Student: The target is a cell wall hydrolase from Brevibacillus: MAYPYGEPLENYDELEGRDSVDLLARIIYAEASTESKEGKRGVAFVIQNRKELVRNKAPHHKEFGKKATFESVILHPGQFNGAESDQMLKPVLKSKAWKDSLDIAQNLSDQDNPIGTCLWFNGVKVFQKNTTSNEKYYTGWGGKAKIVEREDIGDHVFFRVEGYSVTK

The starting minibinder is: DDDDDDDDDDDDDPYYRLYRRMRETFRPLRRLIRRYQSAAAKDDNDDGDEARKIIALLKKRRQQVRQQTQIELFRLRRQ

Modelled complex:
């Protein structure tokens, strides 16, 4: 057996050039291991939405990746805390969390998208700290950005702010 | 979108320069964190706590770099 999905890696440079299904499964696992399968799909579709935004060269596309590939979007520096986690390198392959993450990654075109066109997610507590008291404006980037789409799933809040669209 | 356009955009684009700098700053921090994590994984000395304190400082430094990058990103968005 040469390279099963999720094979343990020793350093983050080994993530470069890996198969898209492998990378997507790893990041879903790293970001949402304790979430429901619906919550894991949410993470997957943030990445898919960003990839589509980059493909369309929609406004602000350079923030999400250089190329419209899963590798470029997932490994774009600083975009996902999970991409720099131990879980990204060494998922527990027998766990239900890994099996669900891999199933979503392998079958993404058949999955229901629970988050529409959202492009970001935070943990609930981080989101609350990073919004105005009425939760209409996101403040985590040094200013105010109006939230125009939101979906709460488990311990994650998925959202999109004004000025960002998957299409031009 | 051919290779020439992508290469030119990388060299001169302030967004891609920022992300390249971030990647190059993170690489040595990641290497050090992993080295100290390996040392702390064994009870090889009485003070595994010392290695864990260094890991915490390195992770704090990594978070500071992320915060700095967000401030610079915010400025680029407004240009």
């Amino acid at each position: 057996m040469a390279y099963p999905y999720g094979e343990p890696l020793e350093n983050y440079d080994e993530l470069e050039g890996r198969d898209s299904v492998d990378l997507l499964a790893r990041i879903i696992y790293a970001e949402a291991s304790t979430e429901s399968k619906e919550g894991k799909r949410g993470v997957a579709f943030v990445i898919q939405n960003r990839k589509e935004l980059v493909r369309n060269k929609a406004p602000h596309h350079k923030e999400f990746g250089k190329k419209a590939t899963f590798e470029s979007v997932i490994l774009h520096p600083g975009q996902f805390n999970g991409a720099e986690s131990d879980q990204m390198l060494k998922p527990v392959l027998k766990s239900k969390a890994w099996k669900d993450s891999l199933d979503i990654a392998q079958n993404l075109s058949d999955q229901d998208n629970p988050i529409g066109t959202c492009l970001w997610f935070n943990g609930v507590k981080v989101f609350q700290k990073n919004t105005t008291s009425n939760e209409k404006y996101y403040t985590g980037w040094g200013g105010k950005a109006k939230i125009v789409e939101r979906e709460d799933i488990g311990d994650h809040v998925f959202f999109r702010v004004e000025g960002y669209s998957v299409t031009k | 979108d051919d290779d020439d356009d992508d290469d030119d955009d990388d060299d001169d684009d302030p967004y891609y320069r920022l992300y390249r700098r971030m990647r190059e700053t993170f690489r040595p921090l990641r290497r050090l964190i992993r080295r100290y994590q390996s040392a702390a994984a064994k009870d090889d000395n009485d003070d595994g706590d010392e290695a864990r304190k260094i890991i915490a400082l390195l992770k704090k430094r990594r978070q500071q770099v992320r915060q700095q990058t967000q401030i610079e990103l915010f400025r680029l968005r407004r240009q």

All structures and outcomes here come from computed predictions of the interface, not from measurements.

Trial 1 makes the binder substitutions D6E and Q70F. D6, in the opening loop, has no steady contact, while Q70, in helix 2, packs against target W141. What happens?

Tutor: Predicted binding is essentially unchanged, so the starting design remains the reference, the best design so far. E6 also finds no steady partner, and F70 rests on W141 much as the glutamine does.

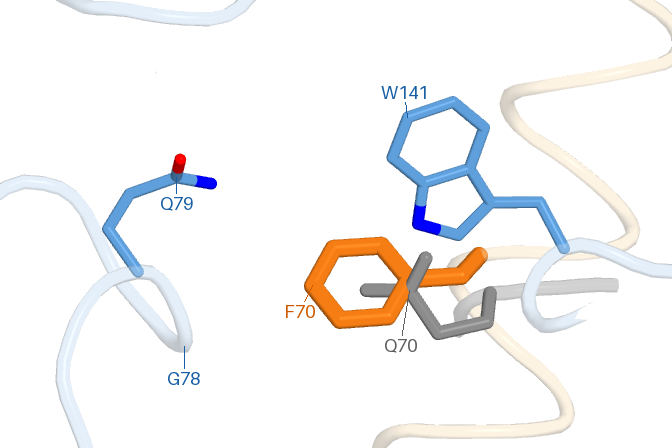
Q70F near target G78, Q79 and W141, with the old side chain gray, the new one orange and target residues blue. These views use one predicted model apiece and draw its polar contacts as dashes; the text goes by what most predictions agree on, which may be fewer bonds.

Student: Trial 2 combines R23G, R66P and L73F. R23, in helix 1, lies against target P77. In helix 2, R66 hydrogen-bonds to target N81 and forms a salt bridge with E84, while L73 grazes target E63.

Tutor: This is a large predicted loss, with no reliable placement of the binder. Glycine and proline both tend to destabilize helices, and neither can replace arginine's contacts, but the three effects cannot be separated.

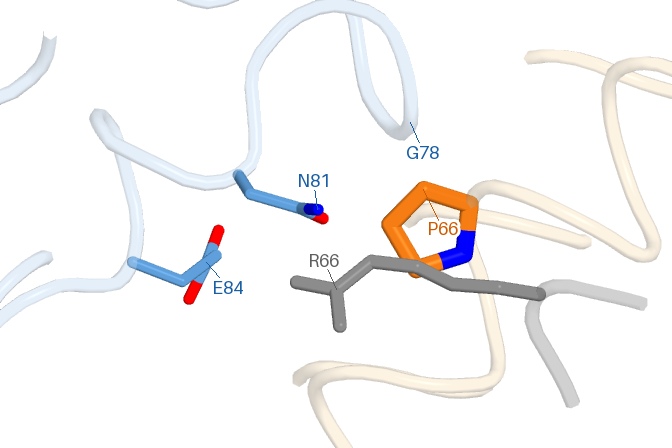
R66P beside target G78, N81 and E84.

Student: What about M22L, Q37H and L73K in trial 3? M22, in helix 1, packs against target P77 and G78. Q37 only brushes target D86, as L73 does E63.

Tutor: Predicted binding is sharply reduced, and the binding mode becomes uncertain. Branched leucine might fit the target's loop less well than flexible methionine, though the contacts do not identify a culprit.

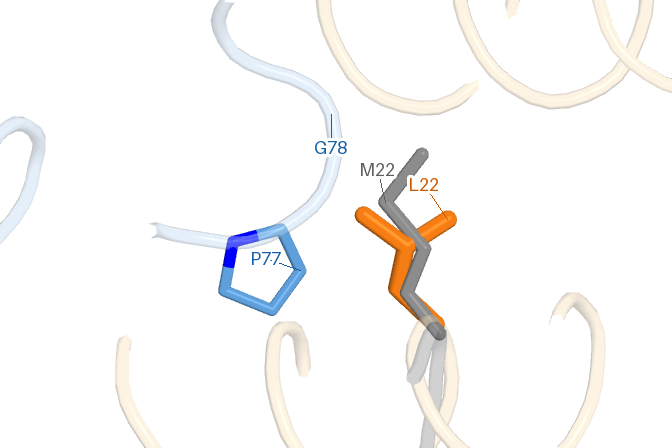
M22L next to target P77 and G78.

Student: Trial 4 is R77H alone. Near the end of helix 2, R77 packs and pairs its charge with target E63, and hydrogen-bonds to target Y164.

Tutor: The substitution is predicted to be damaging, and no dependable complex emerges. Histidine is shorter and mostly neutral, so it may give up those contacts while putting a rigid ring where it fits poorly.

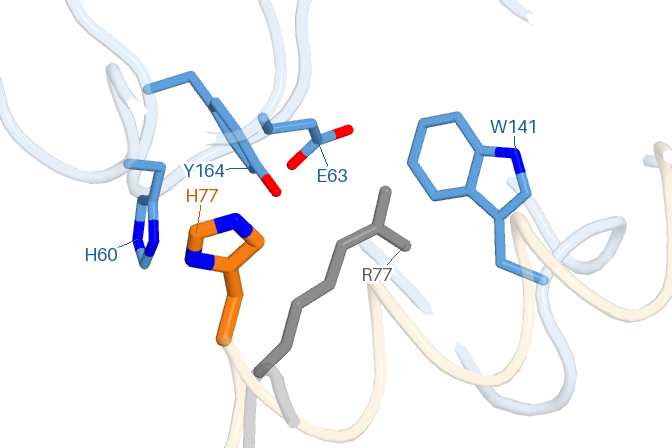
R77H among target H60, E63, W141 and Y164.

Student: Trial 5 brings L73K, F74Q and R77E to helix 2. L73 skims target E63, F74 lies on target W141, G142 and G143, and R77 bridges to E63 and bonds to Y164.

Tutor: The combination is computed to be strongly unfavorable, leaving the binder's position unresolved. Plausibly, glutamine covers the tryptophan and glycines poorly and glutamate repels E63, but neither idea is tested alone.

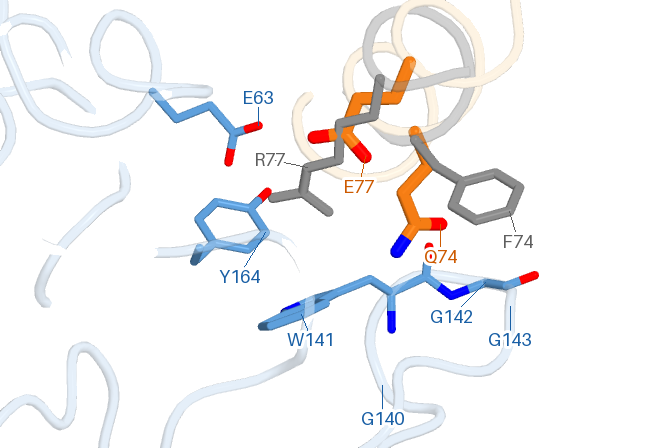
R77E and F74Q, overlaid on the earlier design's pose, near target E63, W141, G142 and Y164.

Student: Trial 6 makes M22Q, R27A and R77Y. M22 contacts target P77 and G78, R27 in helix 1 forms a salt bridge with target D13, and R77 engages target E63 and Y164.

Tutor: Predicted binding drops steeply, without a trustworthy structure. Two positive charges disappear from beside acidic partners, a nonpolar contact turns polar, and a bulky ring arrives at position 77. Any of these could contribute.

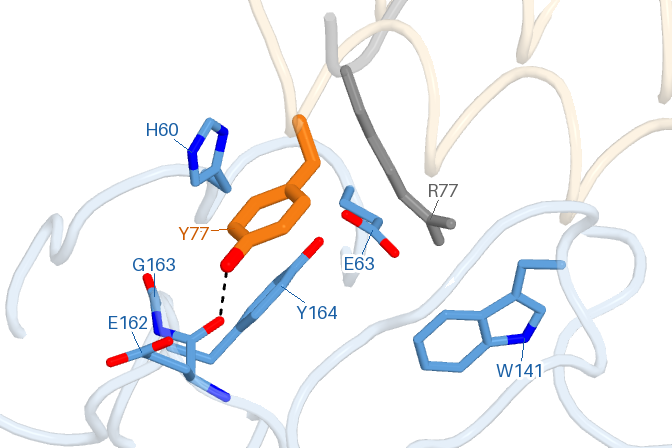
R77Y near target H60, E63, W141 and Y164.

Student: Trial 7 is T69N, at a helix 2 position with no steady target contact. How does it fare?

Tutor: It gives a predicted gain and becomes the reference. N69 lightly touches target P77 and Q79. Elsewhere, binder Y15 gains a hydrogen bond to target H60, binder Y19 trades target E63 for K66, and binder M22 leaves target G78. The benefit may come from this resettling, since the new residue's own contacts explain little.

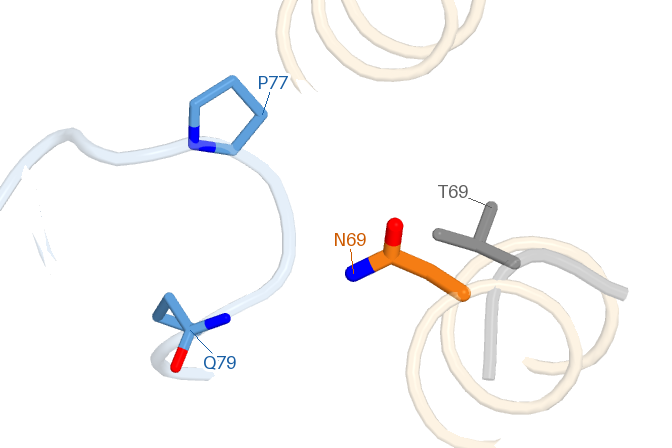
T69N beside target P77 and Q79.

Student: Trial 8 tests Y15E in helix 1. Besides its hydrogen bond to target H60, Y15 packs against target K62 and E63.

Tutor: The result is a large predicted loss, and the binder cannot be placed with confidence. Glutamate might pair with K62, but it lacks the broad ring and brings negative charge near E63. The site seems to prefer tyrosine's mix of packing and hydrogen bonding.

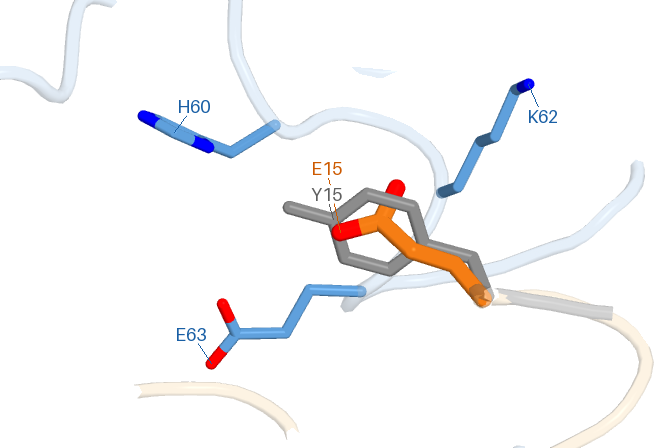
Y15E with target H60, K62 and E63.

Student: Trial 9 adds D1G, Q70F and L76I to the design carrying N69. Neither D1 nor L76 touches the target steadily, while Q70 now both packs on and hydrogen-bonds to target W141.

Tutor: Predicted binding is improved, and all three are carried forward. F70 packs against target Q79 as well as W141, while G1 and I76 make no steady contact. Binder N69 gains a hydrogen bond to the backbone of target P77, which binder R23 stops touching. Broader aromatic packing may help, but Q70F brings no gain in trial 1, so its companions or N69 may matter.

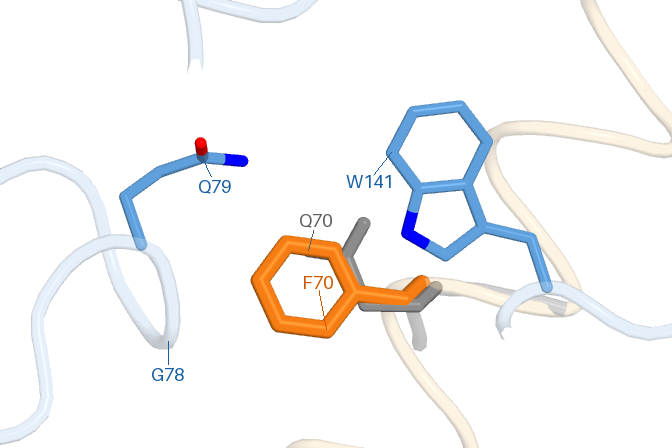
Q70F near target G78, Q79 and W141.

Student: Trial 10 is R66F. In this reference, R66 packs against target G78 and N81, hydrogen-bonding to the backbone of G78 and to N81.

Tutor: That is predicted to be severely damaging, with no credible binding arrangement. Phenylalanine's ring cannot donate hydrogen bonds, so this site probably needs the long polar reach that arginine provides.

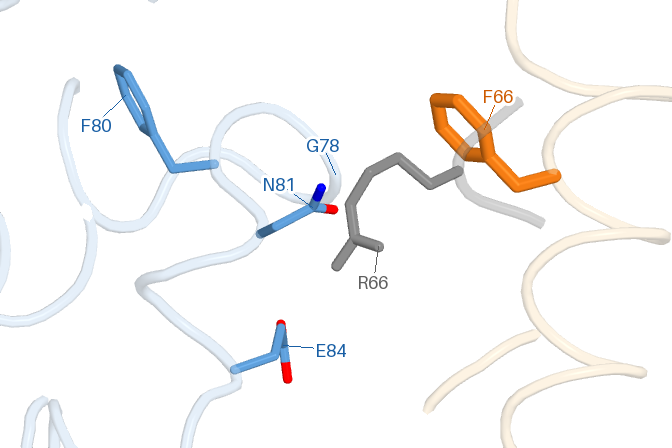
R66F, superimposed on the earlier design's pose, near target G78, F80, N81 and E84.

Student: Trial 11 combines R30Y, Q37E and L73E. R30, in helix 1, packs on target Y12 and E84 and forms salt bridges with target D13 and E84. Q37 hydrogen-bonds to target D86, and L73 rests against target E63.

Tutor: Together they are computed to be highly unfavorable, and the complex is poorly defined. Each makes the binder more negative beside an acidic target residue, so lost attraction and added repulsion are a likely shared cause.

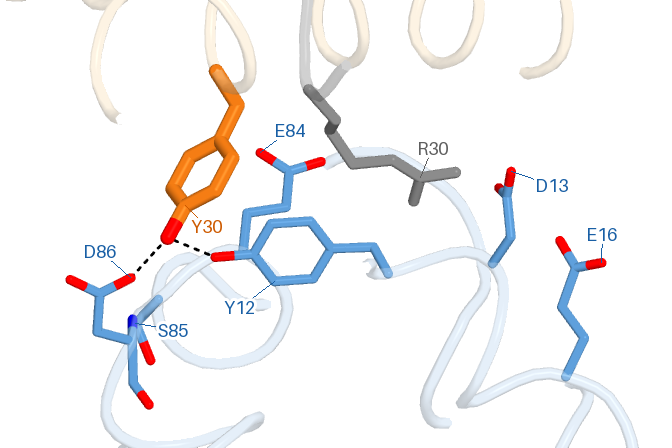
R30Y among target Y12, D13, E16 and E84.

Student: Trial 12 pairs Y16D with R77A. Y16, in helix 1, lies against target K62 and K66. By now, R77 packs on target H60 and Y164.

Tutor: The pair is predicted to be advantageous and becomes the new reference. D16 forms salt bridges with both lysines, and A77 keeps contact with H60. Binder D9 also pairs with target K66, binder Y15 packs on target H60, and binder R30 gains a bridge to target E16 while losing its packing on E84.

Charge matching at the lysines is a plausible reason, though neither substitution is isolated. Arginine at 77 is evidently dispensable here, where it has already lost its bridge to E63, and a small replacement may fit more easily than the larger ones.

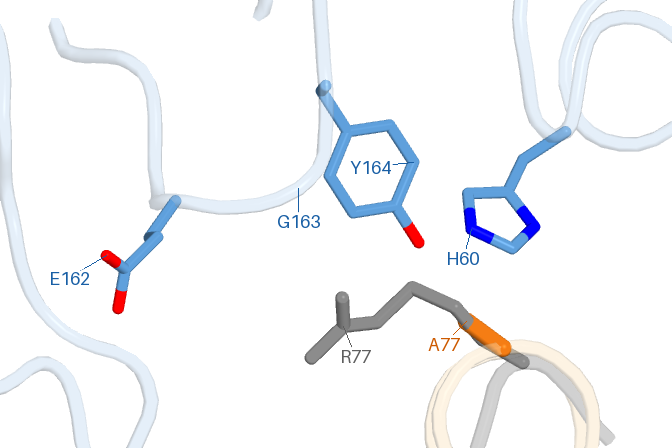
R77A near target H60, E162, G163 and Y164.

Student: Trial 13 makes R66F and I71R. R66 bonds to target G78 and N81 and bridges to E84, while I71, in helix 2, packs against target W141.

Tutor: Predicted binding is greatly reduced, and no convincing pose is found. R66F alone is similarly damaging in trial 10, so losing that polar network could be explanation enough.

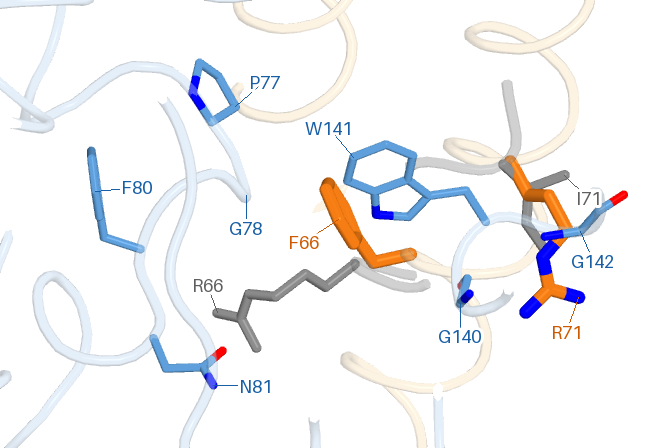
R66F and I71R, laid over the earlier design's pose, near target G78, N81 and W141.

Student: Trial 14 is F26L. The helix 1 ring currently lies on target P77 and G78.

Tutor: It is predicted to be tolerated, and the reference stays as it is. L26 keeps P77 but not G78. Binder R30 regains packing on target E84, while binder N69 loses its backbone hydrogen bond to P77. A smaller nonpolar side chain appears sufficient here.

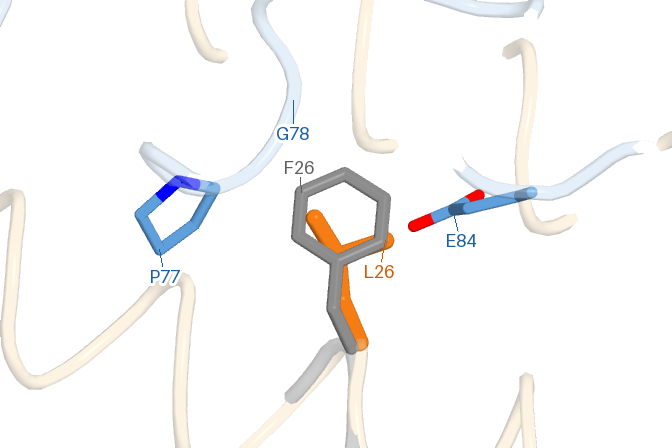
F26L beside target P77, G78 and E84.

Student: Trial 15 takes I71R by itself, replacing the isoleucine that touches target W141.

Tutor: Predicted binding is about the same, so I71 is retained. R71 still packs on W141, perhaps because its long side chain can lie along the ring, though binder Q67 loses a hydrogen bond to the backbone of target G140. This points to R66F as the cause of the loss in trial 13.

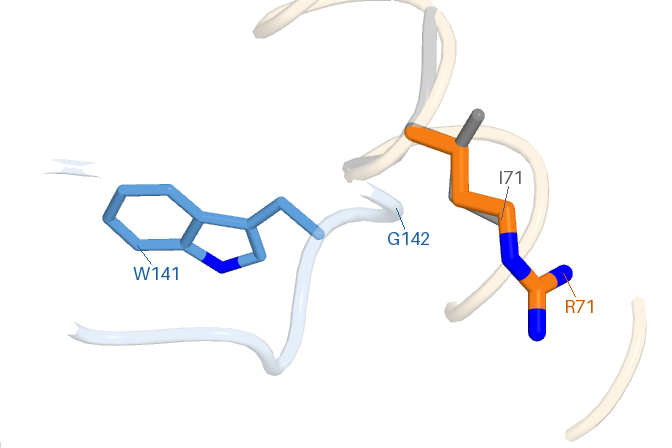
I71R next to target W141 and G142.

Student: Trial 16 combines R34K and R66F. R34, in helix 1, has a salt bridge and a backbone hydrogen bond with target E10, packs on target Y12 and L89, and sits near the like charge of K90. R66 engages target G78, N81 and E84.

Tutor: A large predicted loss follows, with the binding geometry left in doubt. Lysine keeps the charge at 34, but R66F probably masks whatever effect it has.

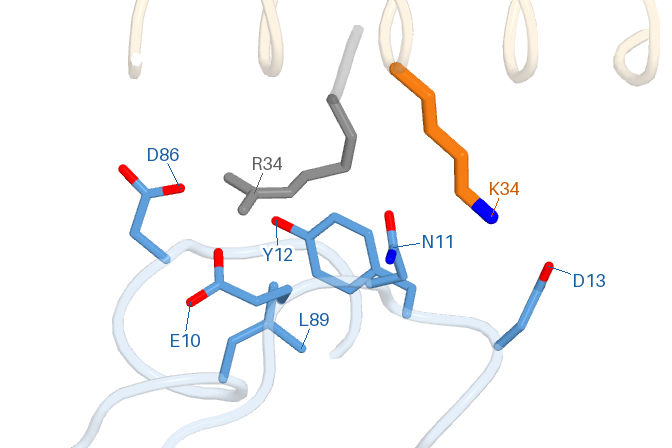
R34K, overlaid on the earlier design's pose, near target E10, Y12, D13 and L89.

Student: Which design is best overall?

Tutor: The one from trial 12, carrying D1G, Y16D, T69N, Q70F, L76I and R77A. Its modelled interface is confident, and its predicted binding is greatly improved over the start. Its sequence is: GDDDDDDDDDDDDPYDRLYRRMRETFRPLRRLIRRYQSAAAKDDNDDGDEARKIIALLKKRRQQVRQQNFIELFRIARQ

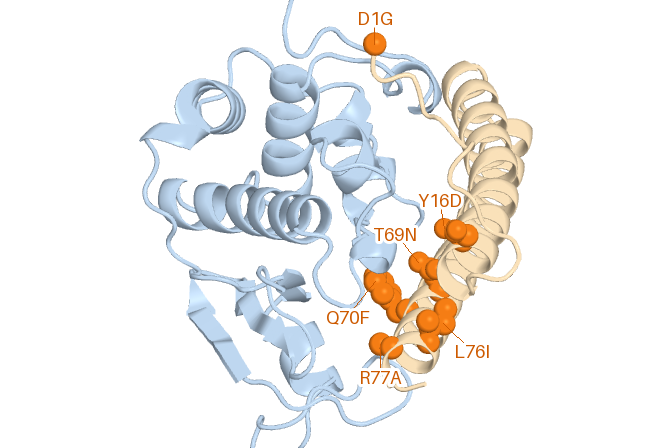
The whole final complex, with the target pale blue, the binder pale orange and side chains that differ from the start as orange spheres.

Student: So what does this target want from a binder?

Tutor: The predictions most clearly favor tyrosine at binder position 15, against target H60, K62 and E63, and arginine at 66, reaching target G78, N81 and E84. Asparagine at 69, beside target P77, is also favored.

Charge matching appears useful, though that evidence comes from contacts and combined substitutions. Binder aspartates at 9, 13 and 16 meet target K62 and K66, while binder arginines at 27, 30, 31 and 34 face target E10, D13 and E16, and binder R62 pairs with target E84.

Packing supplies the rest. Binder Y19 and F26 cover target P77, and binder F70, I71 and F74 gather around target W141. Leucine is tolerated at 26 and arginine at 71, and alanine serves at 77 alongside D16.

The predictions argue against glutamate at 15, phenylalanine at 66 and histidine at 77. More tentatively, they discourage helix-breaking residues and new negative charge facing the target's acidic side chains.